# Mutations at the interface between an antibody Fv and a DUF503 protein

An arginine projecting from a helix marked the modelled site on the target, a DUF503 domain-containing protein from a Bacillota bacterium. Acidic and aromatic side chains of the antibody Fv surrounded it, and the site extended along the helix onto neighboring strands.

Target sequence: MVVGTLRVTLSLDGAQSLKEKRRIVQSLVQRLHNEFPVSVSEVDDHEVWTRATLGVAYVSNDGRHADRVLAQVVRYLEREREAYVVDYEVEIR

Starting Fv: VH: QVQLQESGPELVKPGASVKISCKASGYTFTDYDISWVKQSNGKSLEWIGIIDTYFGFTNYNQKFKGKATLTVDQASSTAYMQLNSLTSEDSAVYYCVRFDFKLAILSYWGQGTTLTVSS VL: DIVLTQSPSSIYASLGERVTLTCKASQDVYNRLNWFQQKPGKSPKTLIYRASELMDGVPSRFSGGGSGQDYSLTISSLEFEDIGIYYCLQLKGDIFTFGGGTRLEIK

A model of the two together, with the target as the first chain:
């Protein structure tokens, strides 16, 4: 059993309130759940409306497969127009 | 050693199609994406698109949607780019290059494929 | 699309001279910037990733710097083998874009 993890820092420079940030993040989390067989939540920066940190996890029998799934999650986030990927880190455990 | 070996030069007529190959060696093909780049006039560079070699998903520069089609054959560790409806504006050198998403690097460029579309 | 503006368009410099090339992005690219060299008649060779990290096998006279929208490539002491065109490349988002290049020549 392997677990792939992805930590993503997003910039939400256009958000003008914490409420607006939460709408954007909740939408992203829901879309990721719909598109990928992954677990996703906001794991840091909860009280900062211009930044969000998402944690993503994927359980597999194959570390290469987990790595490639997480690569696709990053590519999906790179297309987002209300949030911009600042940095990310992938680990296979 | 990582190497991308492209197919040889192509001389074609307007309206034709061409398929350029990019054979990878020295690494596990499905661990990295393959990107394609057009170089015009020996200088101007344009990103065409990228293909996930593991899943086969593609992303294209809008300018090249409908012009270029990217595919892979995992068994032969080979990426392909097909260019359709060729015009003289498609005459260029075309590179494949490996993309490492973890580090955000385009590195290990193919030797380039010269395409000449004669009118 | 993110526009990368390289300057100067050409550099004529002497052997041993310190040379600096610049790349300005139309928006913050979060240091997702590569530098690569293309020698005459050759395919590109990537030198720098993440704005400042040197690829394996690249001479230590090359260095990258900058952040946000403003990036630079420095050659500490110019050698004959450094002739060619240098490009920056940004990899933010789902569309990659290149600078127009800086041509480096020896006086």
């Amino acid at each position: 059993m392997v677990v792939g993890t992805l930590r993503v820092t997003l910039s939400l420079d256009g958000a003008q309130s914490l409420k607006e940030k939460r709408r954007i993040v909740q939408s992203l989390v829901q879309r990721l759940h719909n598109e990928f067989p992954v677990s996703v939540s906001e794991v840091d920066d909860h009280e900062v409306w211009t930044r969000a940190t998402l944690g993503v996890a994927y359980v597999s029998n194959d570390g290469r497969h987990a790595d490639r799934v997480l690569a696709q999650v990053v590519r999906y986030l790179e297309r987002e127009r209300e949030a911009y990927v600042v940095d990310y880190e992938v680990e296979i455990r | 050693q990582v190497q991308l070996q492209e197919s040889g030069p192509e001389l074609v007529k307007p309206g034709a199609s061409v398929k350029i190959s990019c054979k990878a060696s020295g690494y596990t093909f499905t661990d990295y994406d393959i990107s394609w780049v057009k170089q015009s006039n020996g200088k101007s560079l344009e990103w065409i698109g990228i293909i996930d070699t593991y899943f086969g998903f593609t992303n294209y520069n809008q300018k090249f949607k409908g012009k270029a089609t990217l595919t892979v054959d995992q068994a032969s560790s080979t990426a392909y780019m097909q260019l359709n409806s060729l015009t003289s504006e498609d005459s260029a050198v075309y590179y494949c290059v490996r993309f490492d998403f973890k580090l955000a690097i385009l590195s290990y460029w193919g030797q380039g494929t010269t395409l000449t579309v004669s009118s | 699309d993110i526009v990368l503006t390289q300057s100067p368009s050409s550099i004529y410099a002497s052997l041993g001279e310190r040379v600096t090339l610049t790349c300005k992005a139309s928006q913050d690219v979060y240091n997702r910037l590569n530098w690569f060299q293309q020698k005459p008649g050759k395919s590109p060779k990537t030198l720098i990733y993440r704005a400042s990290e040197l690829m394996d096998g690249v001479p230590s006279r090359f260095s990258g710097g900058g952040s946000g929208q403003d990036y630079s490539l420095t050659i500490s002491s110019l050698e004959f083998e450094d002739i060619g065109i240098y490009y920056c490349l940004q990899l933010k988002g789902d569309i990659f874009t290149f600078g127009g290049g800086t041509r480096l020549e020896i006086k």

All structures and effects on binding described here were predicted by computation, not measured. Numbering is sequential along each chain, and antibody residues are labelled heavy or light.

At the start, that arginine, target R68, formed salt bridges with heavy D33 and D52 and lay against heavy Y54 and F55. Heavy F101 reached between helix and strands, while the light chain met the region from target E78 to V86.

## 1. Heavy D52Y + Y54W + F57H + F101S

Heavy D52Y + Y54W + F57H + F101S ranked far lower than the starting design and was discarded. No reliable pose emerged. The mutations removed the CDR-H2 carboxylate paired with target R68, altered the rings beside target H65 and Q72, and took away the CDR-H3 phenyl group lying against target A71, V74, Y88 and V90. Their effects could not be separated.

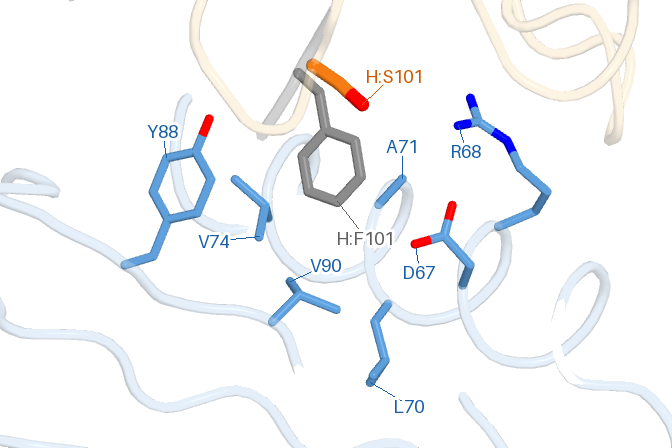
Heavy F101S overlaid on the earlier pose, with the old side chain gray, the new one orange, and target residues including A71, V74, Y88 and V90 blue. Each close-up shows one of several predicted models, with close polar atoms joined by dashes; some don't hold up in repeat predictions, and the text doesn't count them.

## 2. Heavy F99Y

Heavy F99Y left predicted affinity essentially unchanged and was not kept. This CDR-H3 phenylalanine had no consistent target contact, and tyrosine only grazed target R75 and Y88. The added hydroxyl apparently found room but no useful partner.

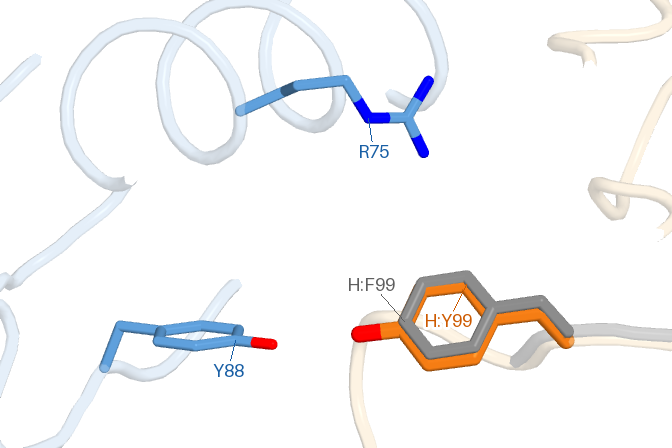
Heavy F99Y with target R75 and Y88.

## 3. Light R32G

Light R32G was computed to be strongly unfavorable and was dropped. The CDR-L1 arginine had formed a salt bridge with target E78 and a hydrogen bond to the backbone of target V85. Glycine has no side chain to reach either, and the variant could not be placed with confidence, suggesting that this position anchored the light chain.

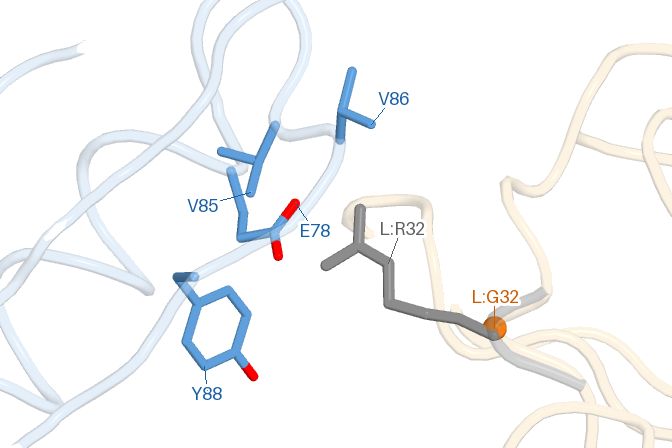
Light R32G overlaid on the earlier pose, with target E78, V85, V86 and Y88.

## 4. Light R32E + D94S

With light R32E + D94S, predicted affinity was far lower, so the starting design stood. The pose was uncertain. Glutamate would put a negative charge beside target E78, plausibly turning attraction into repulsion, although replacing light D94, which had rested against target E78 and R79, may have contributed.

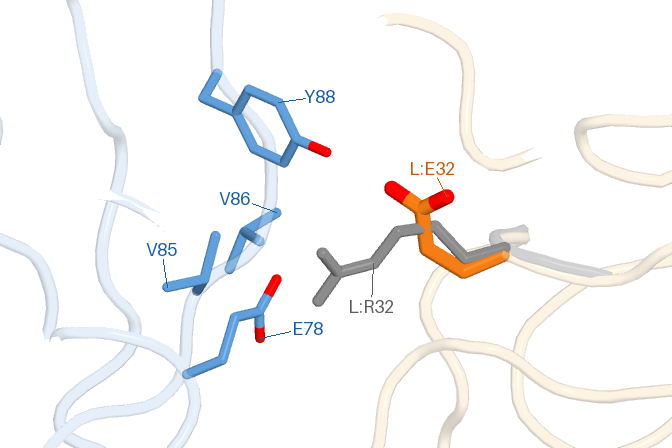
Light R32E overlaid on the earlier pose, with target E78, V85, V86 and Y88.

## 5. Heavy Y54F

Heavy Y54F ranked far lower and was set aside. The CDR-H2 ring still lay against target H65 and R68, but its hydrogen bond to the histidine was gone. Since only a hydroxyl had been removed, that bond appeared to matter greatly.

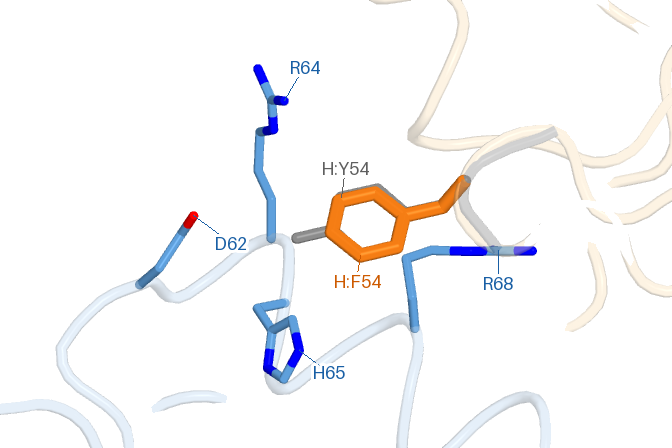
Heavy Y54F with target D62, R64, H65 and R68.

## 6. Heavy I50E + F57H

The CDR-H2 pair heavy I50E + F57H was computed to be highly unfavorable and was not retained. The glutamate formed salt bridges with target R75 and R79, while the histidine lost the phenylalanine's contact with target Q72. The pose shifted, and target R68 lost its bonds to heavy D31, D33 and D52. The new charge pairs apparently could not compensate for that network.

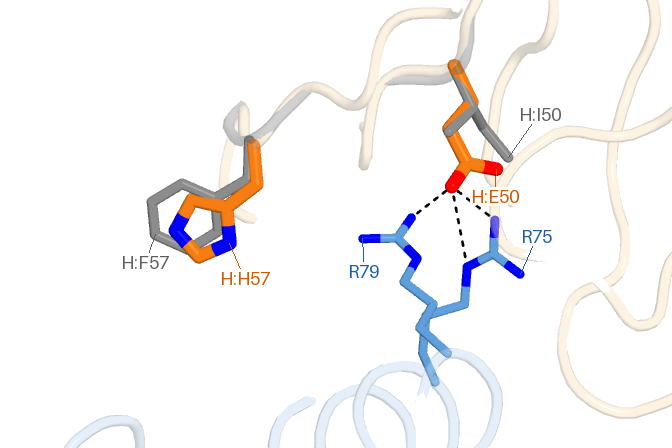
Heavy I50E + F57H with target R75 and R79, the earlier binder overlaid on the new pose.

## 7. Heavy A104I

Heavy A104I ranked higher and became the best design so far. Alanine at this CDR-H3 position had made no sustained contact, whereas the longer isoleucine reached target Y88. Covering more of that aromatic side chain with a nonpolar group probably explained the gain.

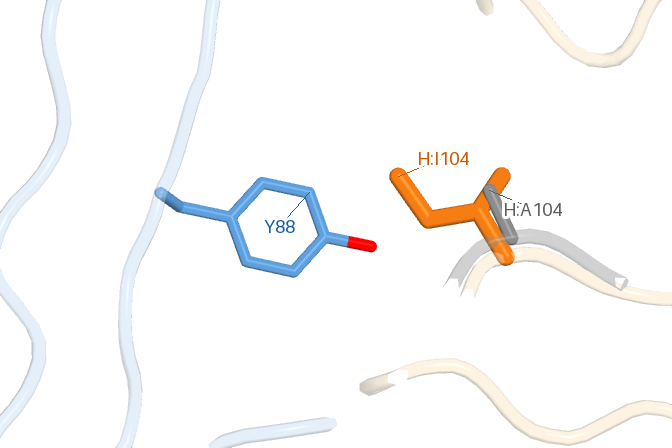
Heavy A104I with target Y88.

## 8. Heavy Y54F + I105K

Heavy Y54F + I105K gave far lower predicted affinity than the best design so far and was discarded. The hydrogen bond to target H65 disappeared again, although heavy T30 gained one to target R64. Neither residue at heavy position 105 engaged the target steadily. Round 5 made the missing hydroxyl the likelier cause, without clearing the lysine.

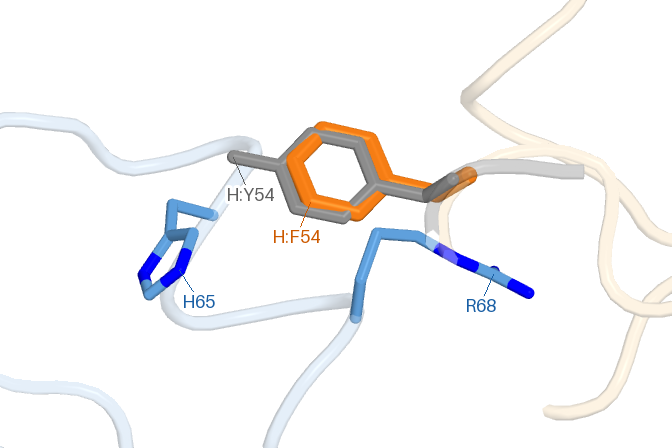
Heavy Y54F with target H65 and R68.

## 9. Heavy F99D

Heavy F99D was computed to be unfavorable and was dropped. A glancing contact with target R75 became a salt bridge. That arginine was already paired with heavy D33, so another carboxylate may have added too little to repay the loss of the ring and the cost of shedding water.

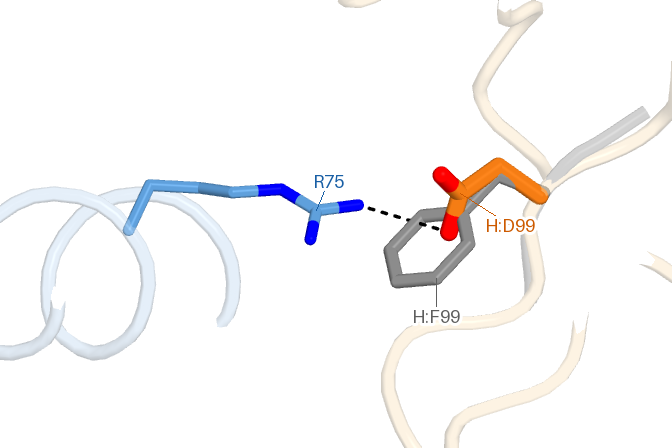
Heavy F99D with target R75.

## 10. Heavy F57P + F101W

For heavy F57P + F101W, predicted affinity was higher, and both mutations were carried forward. Tryptophan preserved the nonpolar contacts and the backbone hydrogen bond to target Y88, while also reaching target L6 and hydrogen bonding to target D67. Proline exchanged contact with target Q72 for a backbone hydrogen bond to target R75. The larger indole, with its NH donor, seemed suited to a hydrophobic pocket with an acidic rim, but neither mutation was tested alone.

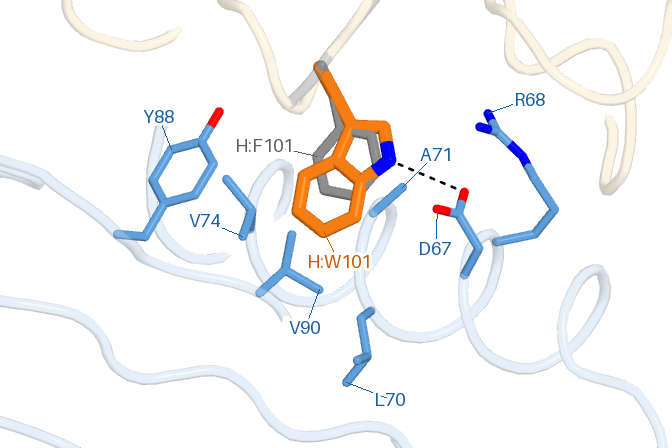
Heavy F101W with target residues including D67, L70, V74, Y88 and V90.

## 11. Heavy D31P + P57G + T58Y + light R50K

Heavy D31P + P57G + T58Y + light R50K ranked far lower and was not kept. None of the new residues held a steady contact. Heavy D31's bonds to target R64 and R68 vanished, as did heavy P57's bond to target R75 and light R50's salt bridge with target D87. Contacts with target L6 and Y84 were lost elsewhere, leaving no single identifiable cause.

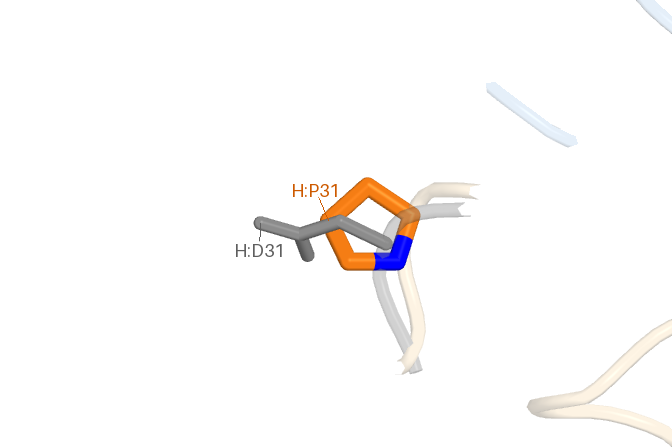
Heavy D31P, the earlier binder overlaid on the new pose, with no target residue near enough to draw.

## 12. Heavy D52N + Y54P + F55L + light Y30R

Heavy D52N + Y54P + F55L + light Y30R was computed to be very unfavorable and was discarded. No dependable pose was found. CDR-H2 gave up a charge facing target R68 and the rings covering the helix from target H65 to Q72, while CDR-L1 lost the ring beside target V85 and V86. Any of these losses could have mattered.

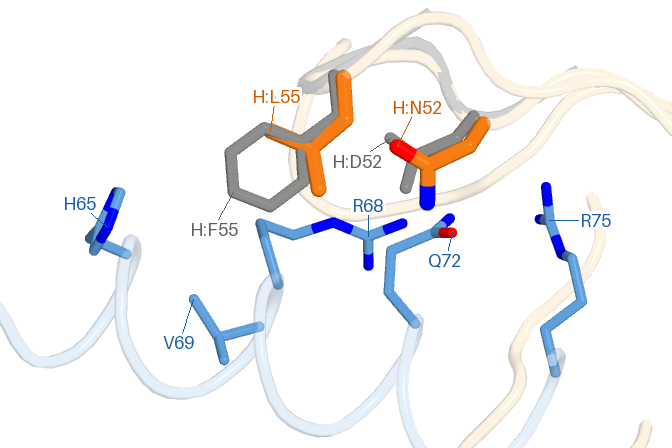
Heavy F55L + D52N overlaid on the earlier pose, with target H65, R68, V69, Q72 and R75.

## 13. Heavy I50V

Heavy I50V ranked about level with the best design so far and was not adopted. Both side chains merely brushed target R75, so removing a methyl group probably cost little.

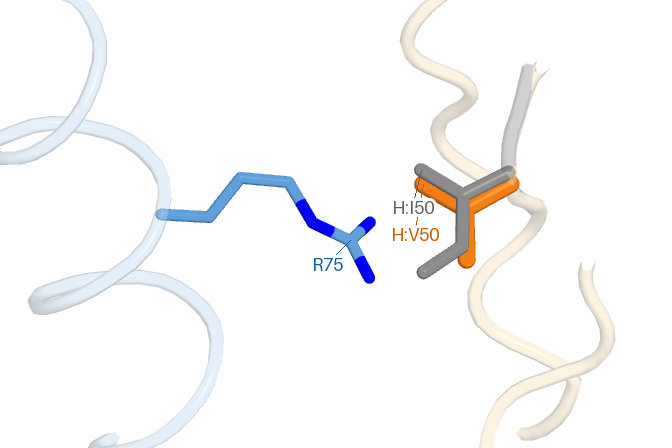
Heavy I50V with target R75.

## 14. Heavy N59R

Heavy N59R lowered predicted affinity and was dropped. The CDR-H2 asparagine had skimmed target R79, whereas arginine lay against target R75. Light R32 gained a hydrogen bond to the backbone of target V86, but CDR-L3 lost contacts with target E78, R79 and Y84. A long cation among target arginines may have disturbed that loop's fit.

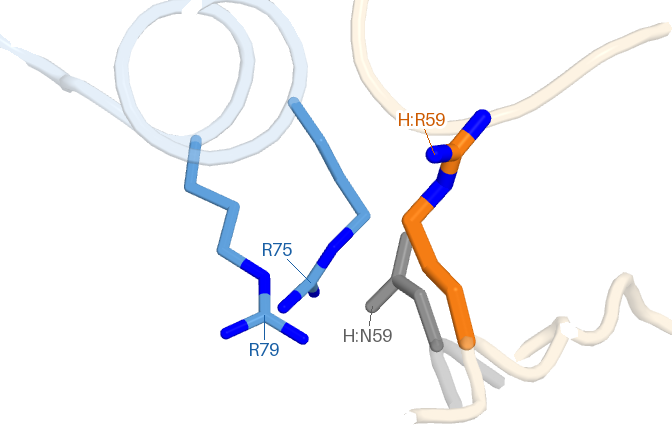
Heavy N59R with target R75 and R79.

## 15. Heavy K102R + light K92G

Heavy K102R + light K92G ranked far lower, and the pair was set aside. Heavy K102 had paired with target D67 and touched target V90, while light K92 had leaned on target Y84. The variant could not be positioned reliably. Arginine preserves the charge, whereas glycine removes a side chain and loosens the backbone, making the light mutation the more plausible cause.

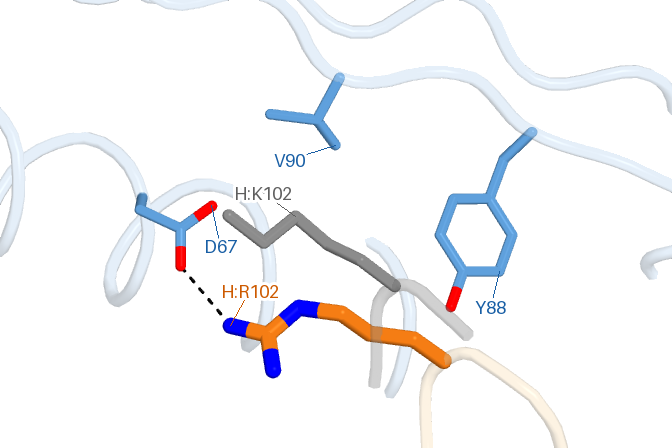
Heavy K102R with target D67, Y88 and V90.

## 16. Heavy P57I + K102R + light R32K + F96W

Heavy P57I + K102R + light R32K + F96W was computed to be favorable and became the best design so far. Heavy I57 restored contact with target Q72, giving up the backbone bond to target R75. Heavy R102 and light K32 maintained their predecessors' interactions, and light W96 had no persistent contact. Elsewhere, heavy Y54 reached target R64, heavy N59 reached target R75, and light Y30 reached target Y84. The overall fit may have improved, but no mutation could be credited individually.

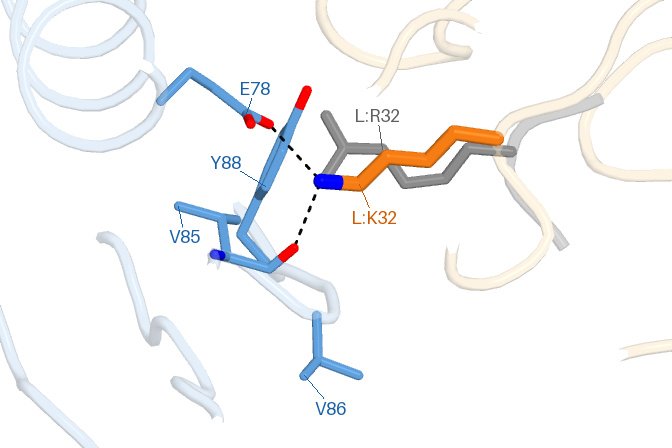
Light R32K with target E78, V85, V86 and Y88.

## 17. Heavy R102K

The reversion heavy R102K was computed to be roughly neutral, so arginine stayed. Either cation paired with target D67 and rested on target V90. Their equivalence here strengthened the suspicion that light K92G explained round 15.

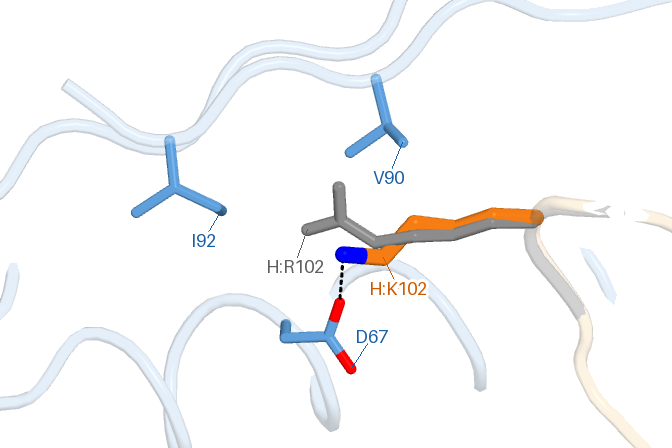
Heavy R102K with target D67, V90 and I92.

## The final design and what the predictions favored

The design from round 16 was the best overall, ranking far higher than the start with a confidently predicted interface. It carried heavy F57I + F101W + K102R + A104I and light R32K + F96W.

Final Fv: VH: QVQLQESGPELVKPGASVKISCKASGYTFTDYDISWVKQSNGKSLEWIGIIDTYFGITNYNQKFKGKATLTVDQASSTAYMQLNSLTSEDSAVYYCVRFDWRLIILSYWGQGTTLTVSS VL: DIVLTQSPSSIYASLGERVTLTCKASQDVYNKLNWFQQKPGKSPKTLIYRASELMDGVPSRFSGGGSGQDYSLTISSLEFEDIGIYYCLQLKGDIWTFGGGTRLEIK

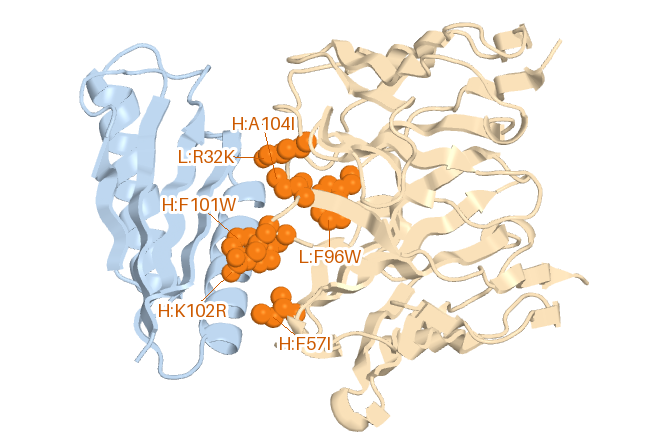
The final complex, with the target pale blue, the binder pale orange, and side chains that differ from the start as orange spheres.

Along the helix, the predictions favored acidic residues at heavy 31, 33 and 52 facing target R64, R68 and R75, flanked by aromatic rings at heavy 54 and 55. The clearest preference there was for tyrosine at heavy 54, whose hydroxyl bonded to target H65.

Between helix and strands, they favored a large aromatic at heavy 101, tryptophan in the best design, and a bulky aliphatic residue at heavy 104 against target Y88. Target D67 and E78 were matched by cations at heavy 102 and light 32, where lysine and arginine made the same salt bridges. A side chain at light 92 covering target Y84 probably helped too.

The predictions argued against removing the heavy 54 hydroxyl, deleting or reversing the light 32 charge, and adding charged residues near target R75 at heavy 59, 99 or possibly 50. Designs that extended nonpolar contact while preserving the existing salt bridges ranked higher than those that introduced new charges there.